# Nanobody mutations against a Lactococcus prophage protein

The starting design was a 124-residue nanobody (VHH) modelled on a prophage protein from Lactococcus.

Target sequence: MQAKYRGQLVEVWKISHRPIRETWVRHAFEQERLSWNEWNKNVLNFESISGDLALVGDFLIQKDGRRFHVVSRENVQRDLVFIDTEANYKIGN

Starting nanobody: QVQLVESGGGLVQAGDSLTLSCAASGRTDSTYYMGWFRQHPGKEREFVASIDWDDGSTYYADSVKGRFTISRDDVKNMVYLQMNSLKPEDTAVYYCAADDDGGSPLQVSAYDYWGQGTQVTVSS

In silico complex, binder last:
Amino acid sequence: MQAKYRGQLVEVWKISHRPIRETWVRHAFEQERLSWNEWNKNVLNFESISGDLALVGDFLIQKDGRRFHVVSRENVQRDLVFIDTEANYKIGN
Amino acid sequence: QVQLVESGGGLVQAGDSLTLSCAASGRTDSTYYMGWFRQHPGKEREFVASIDWDDGSTYYADSVKGRFTISRDDVKNMVYLQMNSLKPEDTAVYYCAADDDGGSPLQVSAYDYWGQGTQVTVSS
Repeated sequence: MQAKYRGQLVEVWKISHRPIRETWVRHAFEQERLSWNEWNKNVLNFESISGDLALVGDFLIQKDGRRFHVVSRENVQRDLVFIDTEANYKIGN
Repeated sequence: QVQLVESGGGLVQAGDSLTLSCAASGRTDSTYYMGWFRQHPGKEREFVASIDWDDGSTYYADSVKGRFTISRDDVKNMVYLQMNSLKPEDTAVYYCAADDDGGSPLQVSAYDYWGQGTQVTVSS
């Protein structure tokens, strides 16, 4: 799904063990840029610019097609503005 | 497949409390979110509250934060909206909704199944 983050268009995935629909997320797991923590299934391992913790229920975002950031579930309503997919069959519009 | 039936609406005074209930028959493990939306006269439906059925995360519109609480009962397949400190601007038809697709928990367009709605009227 897509949203605006600080006015910038980003791809969004709610971190979960549900089937992954987002192609960019599947790709990131295949490339080992994402992995589940072996000791805690609620922790997602990823390379963070700021060293943030990624948990099930948080939102993973991808800026500029390569970098990952995390928006916590507590901050998602403040920090993300989701794009209405019913009105926009083309992504981001 | 999922059938949603709201109850608990009515006429109340400003400052009162009210609990809405939603019975979700036919709900399966594929359900991602359940939520409450409302429609003011002449307006589009707006988000009120939602809950992730799996991890229990809750989301609220700014206008209701601190006053409304969404909860669920997994065994009974029930969703509740506890509404406290009701204001005249809370007057609307309240809808229960369910999402099987995993879109945004905050957006009307993400929800596939809808109840018939229940009227809440808050007089000053």

The nanobody's CDR2 faced a basic patch: D52 formed salt bridges with target K14 and R18, D55 paired with K14, and Y59 hydrogen-bonded to K14 while lying against target F59, V76 and Q77. CDR1 residues Y32 and Y33 rested on target R18 and K14, respectively. CDR3 gathered around target F82 and hydrogen-bonded to target R21 and D84.

Residues are numbered sequentially along each chain, not by an antibody scheme, and all mutations are in the nanobody. All structures and binding effects here were predicted from modelled interfaces, not measured.

## 1. Y59F and L106S

Together, Y59F and L106S were predicted to be strongly deleterious. Phenylalanine kept the CDR2 ring but lacked the hydroxyl for bonding to target K14, while serine removed the CDR3 leucine that had covered target Q77 and F82. The mutant had no reliable binding pose, and either loss could have been responsible.

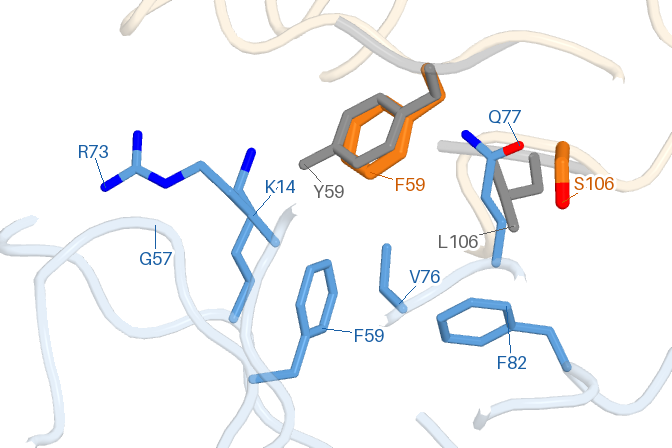
Y59F and L106S near target K14, F59, Q77 and F82, with old side chains gray, new ones orange and target residues blue. Only one of the repeated predictions is pictured each time, with dashes for its possible hydrogen bonds; the text goes by what most predictions agree on, which may be fewer bonds.

## 2. D55Q

D55Q made a much poorer predicted binder. The CDR2 aspartate had formed a salt bridge with target K14, and with glutamine there the complex could not be modelled with confidence. An amide can hydrogen-bond but carries no charge, which suggests that the ion pair mattered.

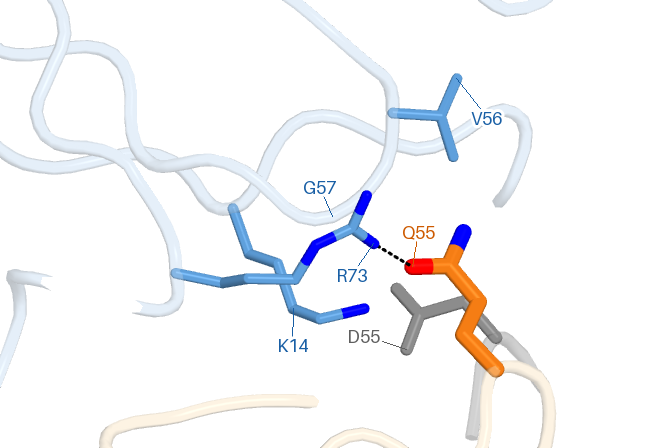
D55Q with target K14, V56, G57 and R73.

## 3. Y59T and S109R

With Y59T and S109R, the modelled interaction got far weaker, and no dependable pose emerged. Threonine was probably too short to span target K14, F59, V76 and Q77 as tyrosine had. In CDR3, S109 had hydrogen-bonded to target D84. Arginine could in principle pair with that acid but needs much more room. The two effects could not be separated.

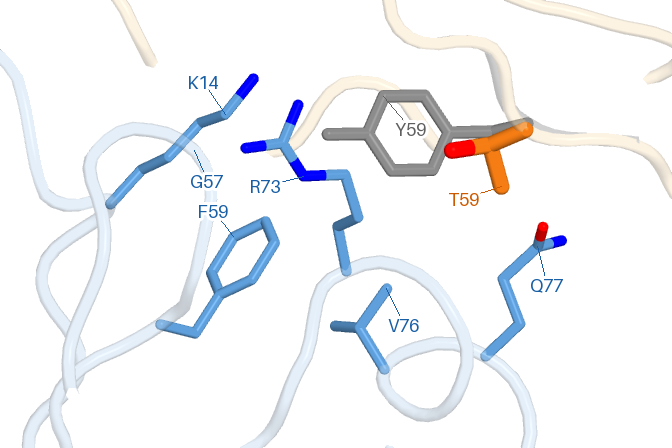
Y59T laid onto the earlier design's pose, with target K14, F59, V76 and Q77.

## 4. D52N and Y59I

The D52N and Y59I mutant was predicted to bind far more poorly. Asparagine kept the shape of D52 but not the charge that had engaged both K14 and R18 on the target. Isoleucine offered neither the flat ring nor the hydroxyl of Y59. With two CDR2 contacts altered and the pose uncertain, neither mutation could be blamed alone.

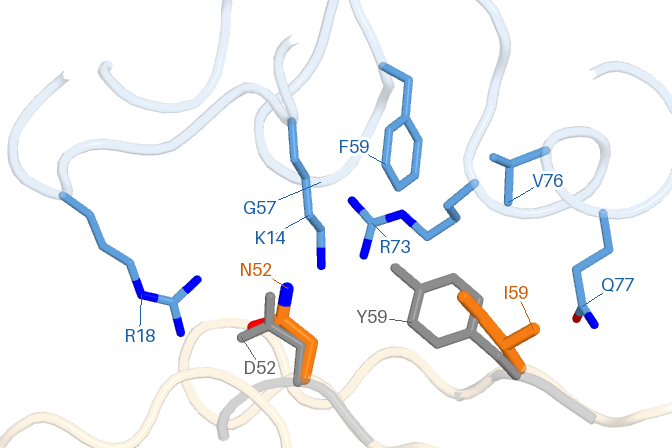
D52N and Y59I laid onto the earlier design's pose, with target K14, R18, F59 and V76.

## 5. D101M and G103F

Combining D101M and G103F in CDR3 was predicted to be highly deleterious. D101 had made a backbone hydrogen bond with target R21, and G103 had only grazed target M1. No trustworthy pose was found. The bulky replacements may have disturbed the loop's shape, and methionine also removed a negative charge beside an arginine.

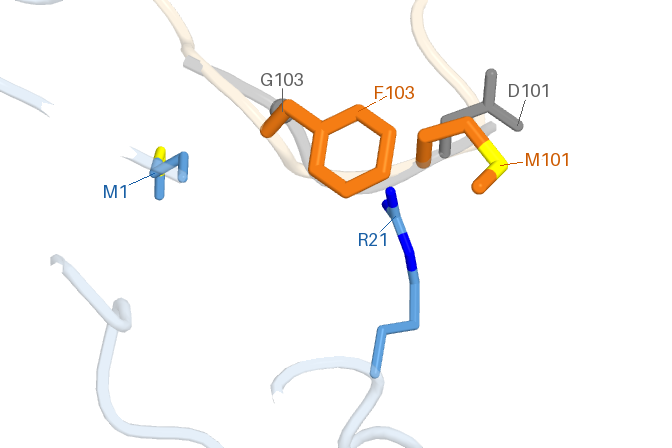
D101M and G103F laid onto the earlier design's pose, with target M1 and R21.

## 6. D54S

D54S alone made the modelled interaction much weaker, leaving the nanobody without a well-defined placement. This CDR2 aspartate had rested against target R18. Although it formed no salt bridge at this stage, its charge plausibly complemented the arginine in a way that a small, neutral serine could not.

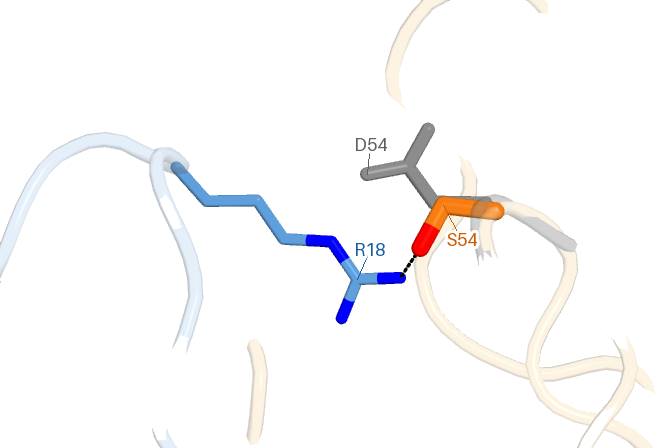
D54S beside target R18.

## 7. W53L

W53L gave a much better predicted binder and became the working design. The CDR2 tryptophan had only brushed target R18, and leucine made no consistent contact with the target, so the contacts did not explain the gain. One possibility is that a smaller side chain let the neighbouring aspartates settle more favorably.

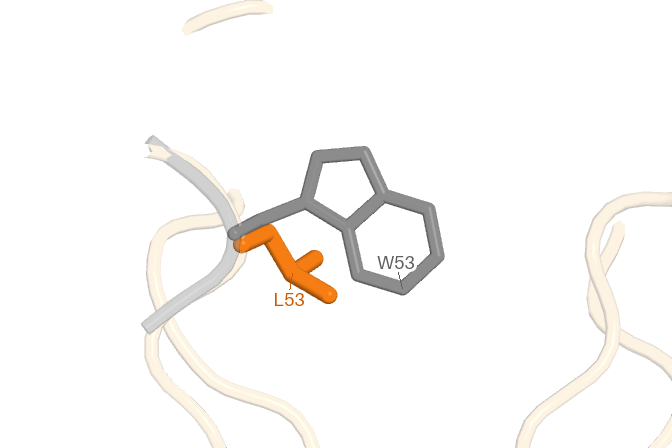
W53L, with no target residue close enough to be drawn.

## 8. S104P and Q107S

Adding S104P and Q107S was predicted to be beneficial, and both were carried forward. In the working design, S104 had made only glancing contact with target M1 and F82, whereas proline packed against those two and Y89. Position 107 traded contact with target F82 for contact with D84.

Nearby, nanobody P105 took up contact with target F82 as L106 let go of it, and Y33 left target K14. A rigid, nonpolar proline may have suited this hydrophobic patch, though neither CDR3 mutation was tested alone.

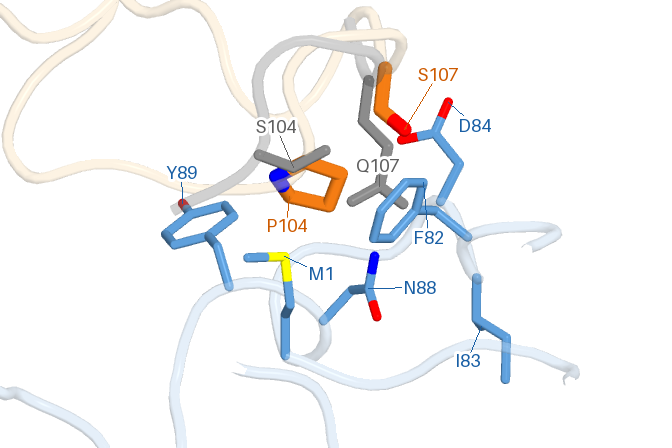
S104P and Q107S with target M1, F82, D84 and Y89.

## 9. D54T and Y59V

The modelled interaction weakened sharply with D54T and Y59V. By now D54 formed a salt bridge with target R18, which threonine could not reproduce, and valine removed the ring and hydroxyl of Y59. The mutant could not be placed reliably. This agreed with D54S, although the second mutation confounded the comparison.

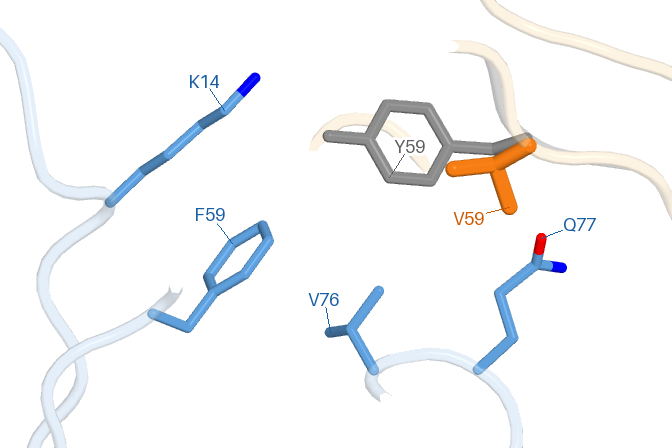
Y59V laid onto the earlier design's pose, with target K14, F59, V76 and Q77.

## 10. D52G and S57F

D52G with S57F produced a far poorer predicted binder. Glycine eliminated the carboxylate bridging target K14 and R18, while phenylalanine replaced a small CDR2 residue that had hydrogen-bonded to target R73. No convincing pose remained. Lost charge was a plausible cause, as with D52N, but crowding by the new ring was also possible.

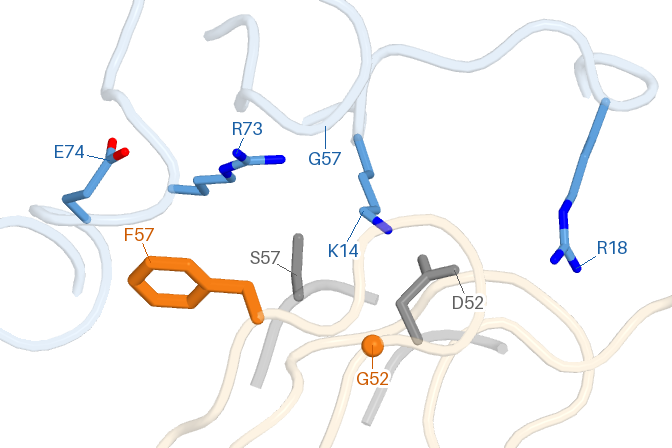
D52G and S57F with target K14, R18 and R73.

## 11. P105F and S107A

The pair P105F and S107A was predicted to be deleterious. Phenylalanine reached target F59 as well as the F82 that proline had touched, and alanine stayed against target D84. However, nanobody P104 lost its contact with target F82, and L106 lost its contact with target Q77. The larger side chain may have gained surface at its neighbours' expense, though the missing serine hydroxyl could also have contributed.

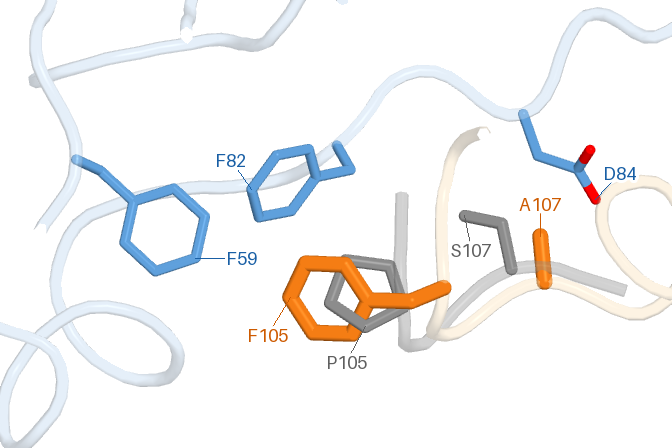
P105F and S107A with target F59, F82 and D84.

## 12. D101P

With D101P, the modelled interaction got weaker. The backbone hydrogen bond with target R21 gave way to a faint touch, and nanobody P105 came off target F82. Proline removes the charge and restricts the backbone, so the effect may have spread along CDR3.

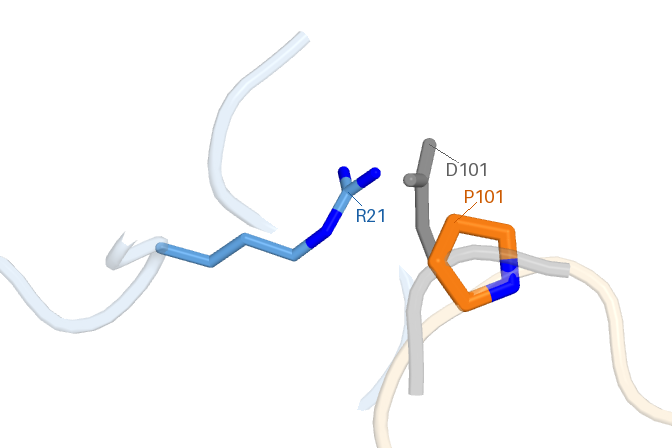
D101P beside target R21.

## 13. Y32I and G102E

Y32I and G102E together yielded a better predicted binder, which became the working design. In CDR1, isoleucine still leaned on target R18 but lost the backbone hydrogen bond. In CDR3, G102 had scarcely reached target R21, whereas glutamate formed a salt bridge with R18.

The pose also shifted. Nanobody Y59 left target K14 and V76 to lie against G57 and hydrogen-bond to its backbone. D55 gained contact with target V56, and S57 lost its bond to target R73. The new ion pair was a likely contributor, but the gain belonged to both mutations and the rearrangement together.

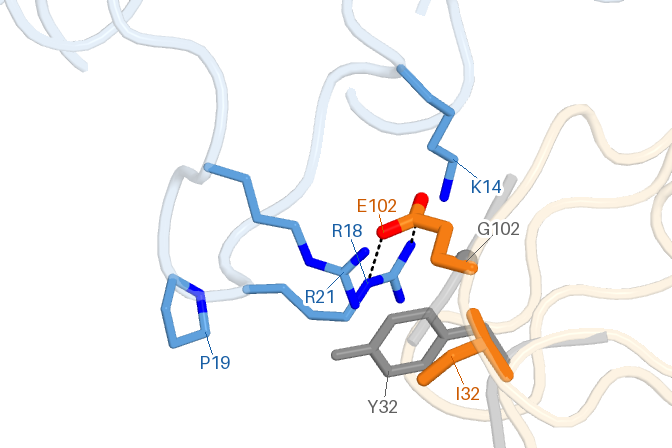
Y32I and G102E with target K14, R18, P19 and R21.

## 14. D101V and P105M

The D101V and P105M mutant was a much poorer predicted binder. In the shifted pose, D101 had formed a salt bridge with target R21, and P105 had sat against target F59. Valine removed the charge and methionine removed a backbone constraint. Either could account for the absence of a stable predicted pose.

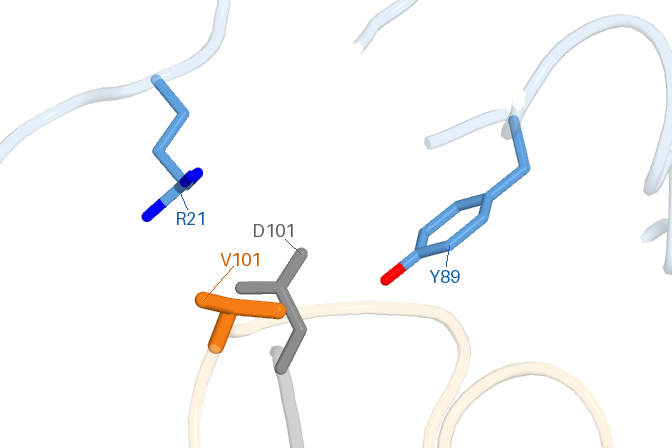
D101V with target R21 and Y89.

## 15. L106I

L106I was predicted to be neutral, and the working design kept leucine. Isoleucine preserved the packing against V76 and Q77 on the target helix and also reached target F82. This CDR3 position apparently tolerated either branched hydrophobic residue, and the extra contact brought no clear advantage.

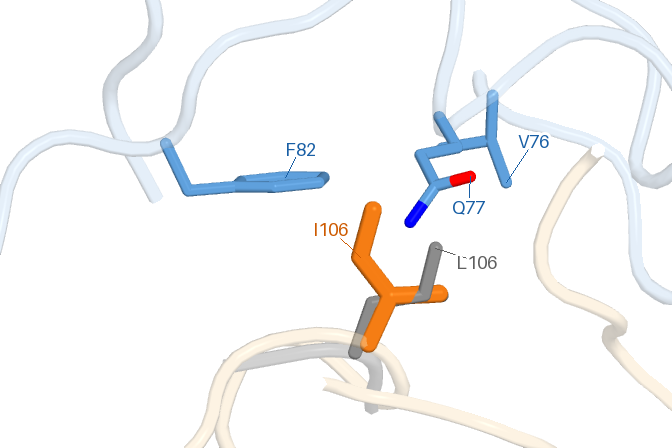
L106I with target V76, Q77 and F82.

## 16. Y59K

On its own, Y59K was predicted to be strongly deleterious. Tyrosine had hydrogen-bonded to the backbone of target G57 and packed against target G57, F59 and R73. With lysine, no credible pose was obtained. Every replacement at this position had removed the ring, the hydroxyl or both, and lysine may also have been repelled by target K14 and R73.

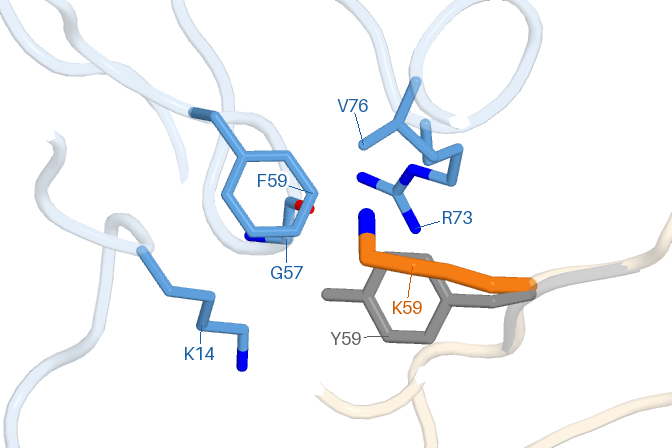
Y59K laid onto the earlier design's pose, with target K14, G57, F59 and R73.

## 17. P104V and P105G

P104V with P105G made the modelled interaction far weaker. P104 had nestled against target M1 and F82, and P105 against target F59. Replacing both left the binding pose unresolved, perhaps because CDR3 lost rigidity as well as nonpolar surface.

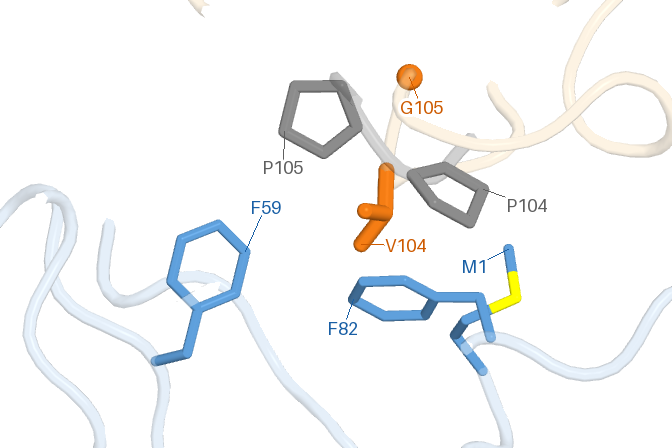
P104V and P105G with target M1, F59 and F82.

## 18. E102K

Reversing a charge with E102K gave a poorer predicted binder. The salt bridge with target R18 disappeared, and lysine only skimmed target N88. This single mutation supported the inference that an acid suited position 102 and had contributed to the gain in mutant 13.

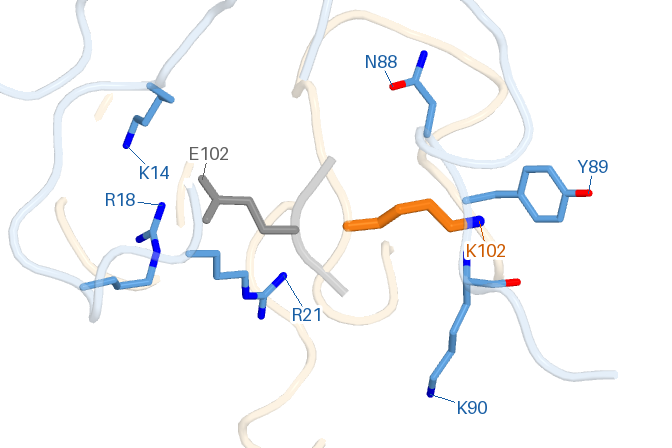
E102K with target R18, R21, N88 and K90.

## The final design

The best design was mutant 13, which carried Y32I, W53L, G102E, S104P and Q107S. It was a far better predicted binder than the starting nanobody, with a confidently modelled interface.

Final nanobody: QVQLVESGGGLVQAGDSLTLSCAASGRTDSTIYMGWFRQHPGKEREFVASIDLDDGSTYYADSVKGRFTISRDDVKNMVYLQMNSLKPEDTAVYYCAADDDEGPPLSVSAYDYWGQGTQVTVSS

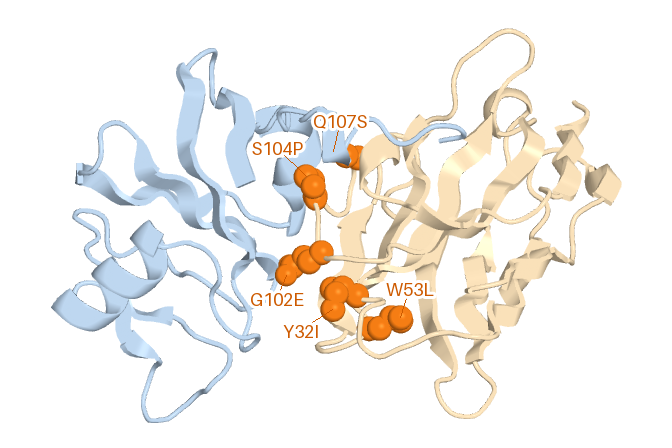
The final complex, with the target pale blue, the nanobody pale orange and side chains that differ from the start as orange spheres.

## What this target wants from a binder

Above all, the predictions favored acids facing the target's basic residues. Nanobody D52 and D55 paired with target K14, while D52, D54 and E102 surrounded target R18. D101 engaged target R21, and D112 engaged target K90. Single mutations supported the choices at 54, 55, 101 and 102, whereas D52 was changed only in pairs.

The predictions also favored tyrosine at nanobody position 59, against target G57, F59 and R73, although only lysine was tested there alone. Compact nonpolar residues suited CDR3: prolines at 104 and 105 against target M1, F82 and F59, and leucine or isoleucine at 106 against target V76 and Q77. At the margins, nanobody I32 rested on target R18, S109 bonded to target D84, and framework residues D62 and K65 held the target helix at Q77 and E74. Leucine was preferred to tryptophan at 53, despite making no lasting contact.

The predictions argued against neutralizing or reversing the interface acids, replacing nanobody Y59, giving up the CDR3 prolines, or adding bulk simply to reach more of the target.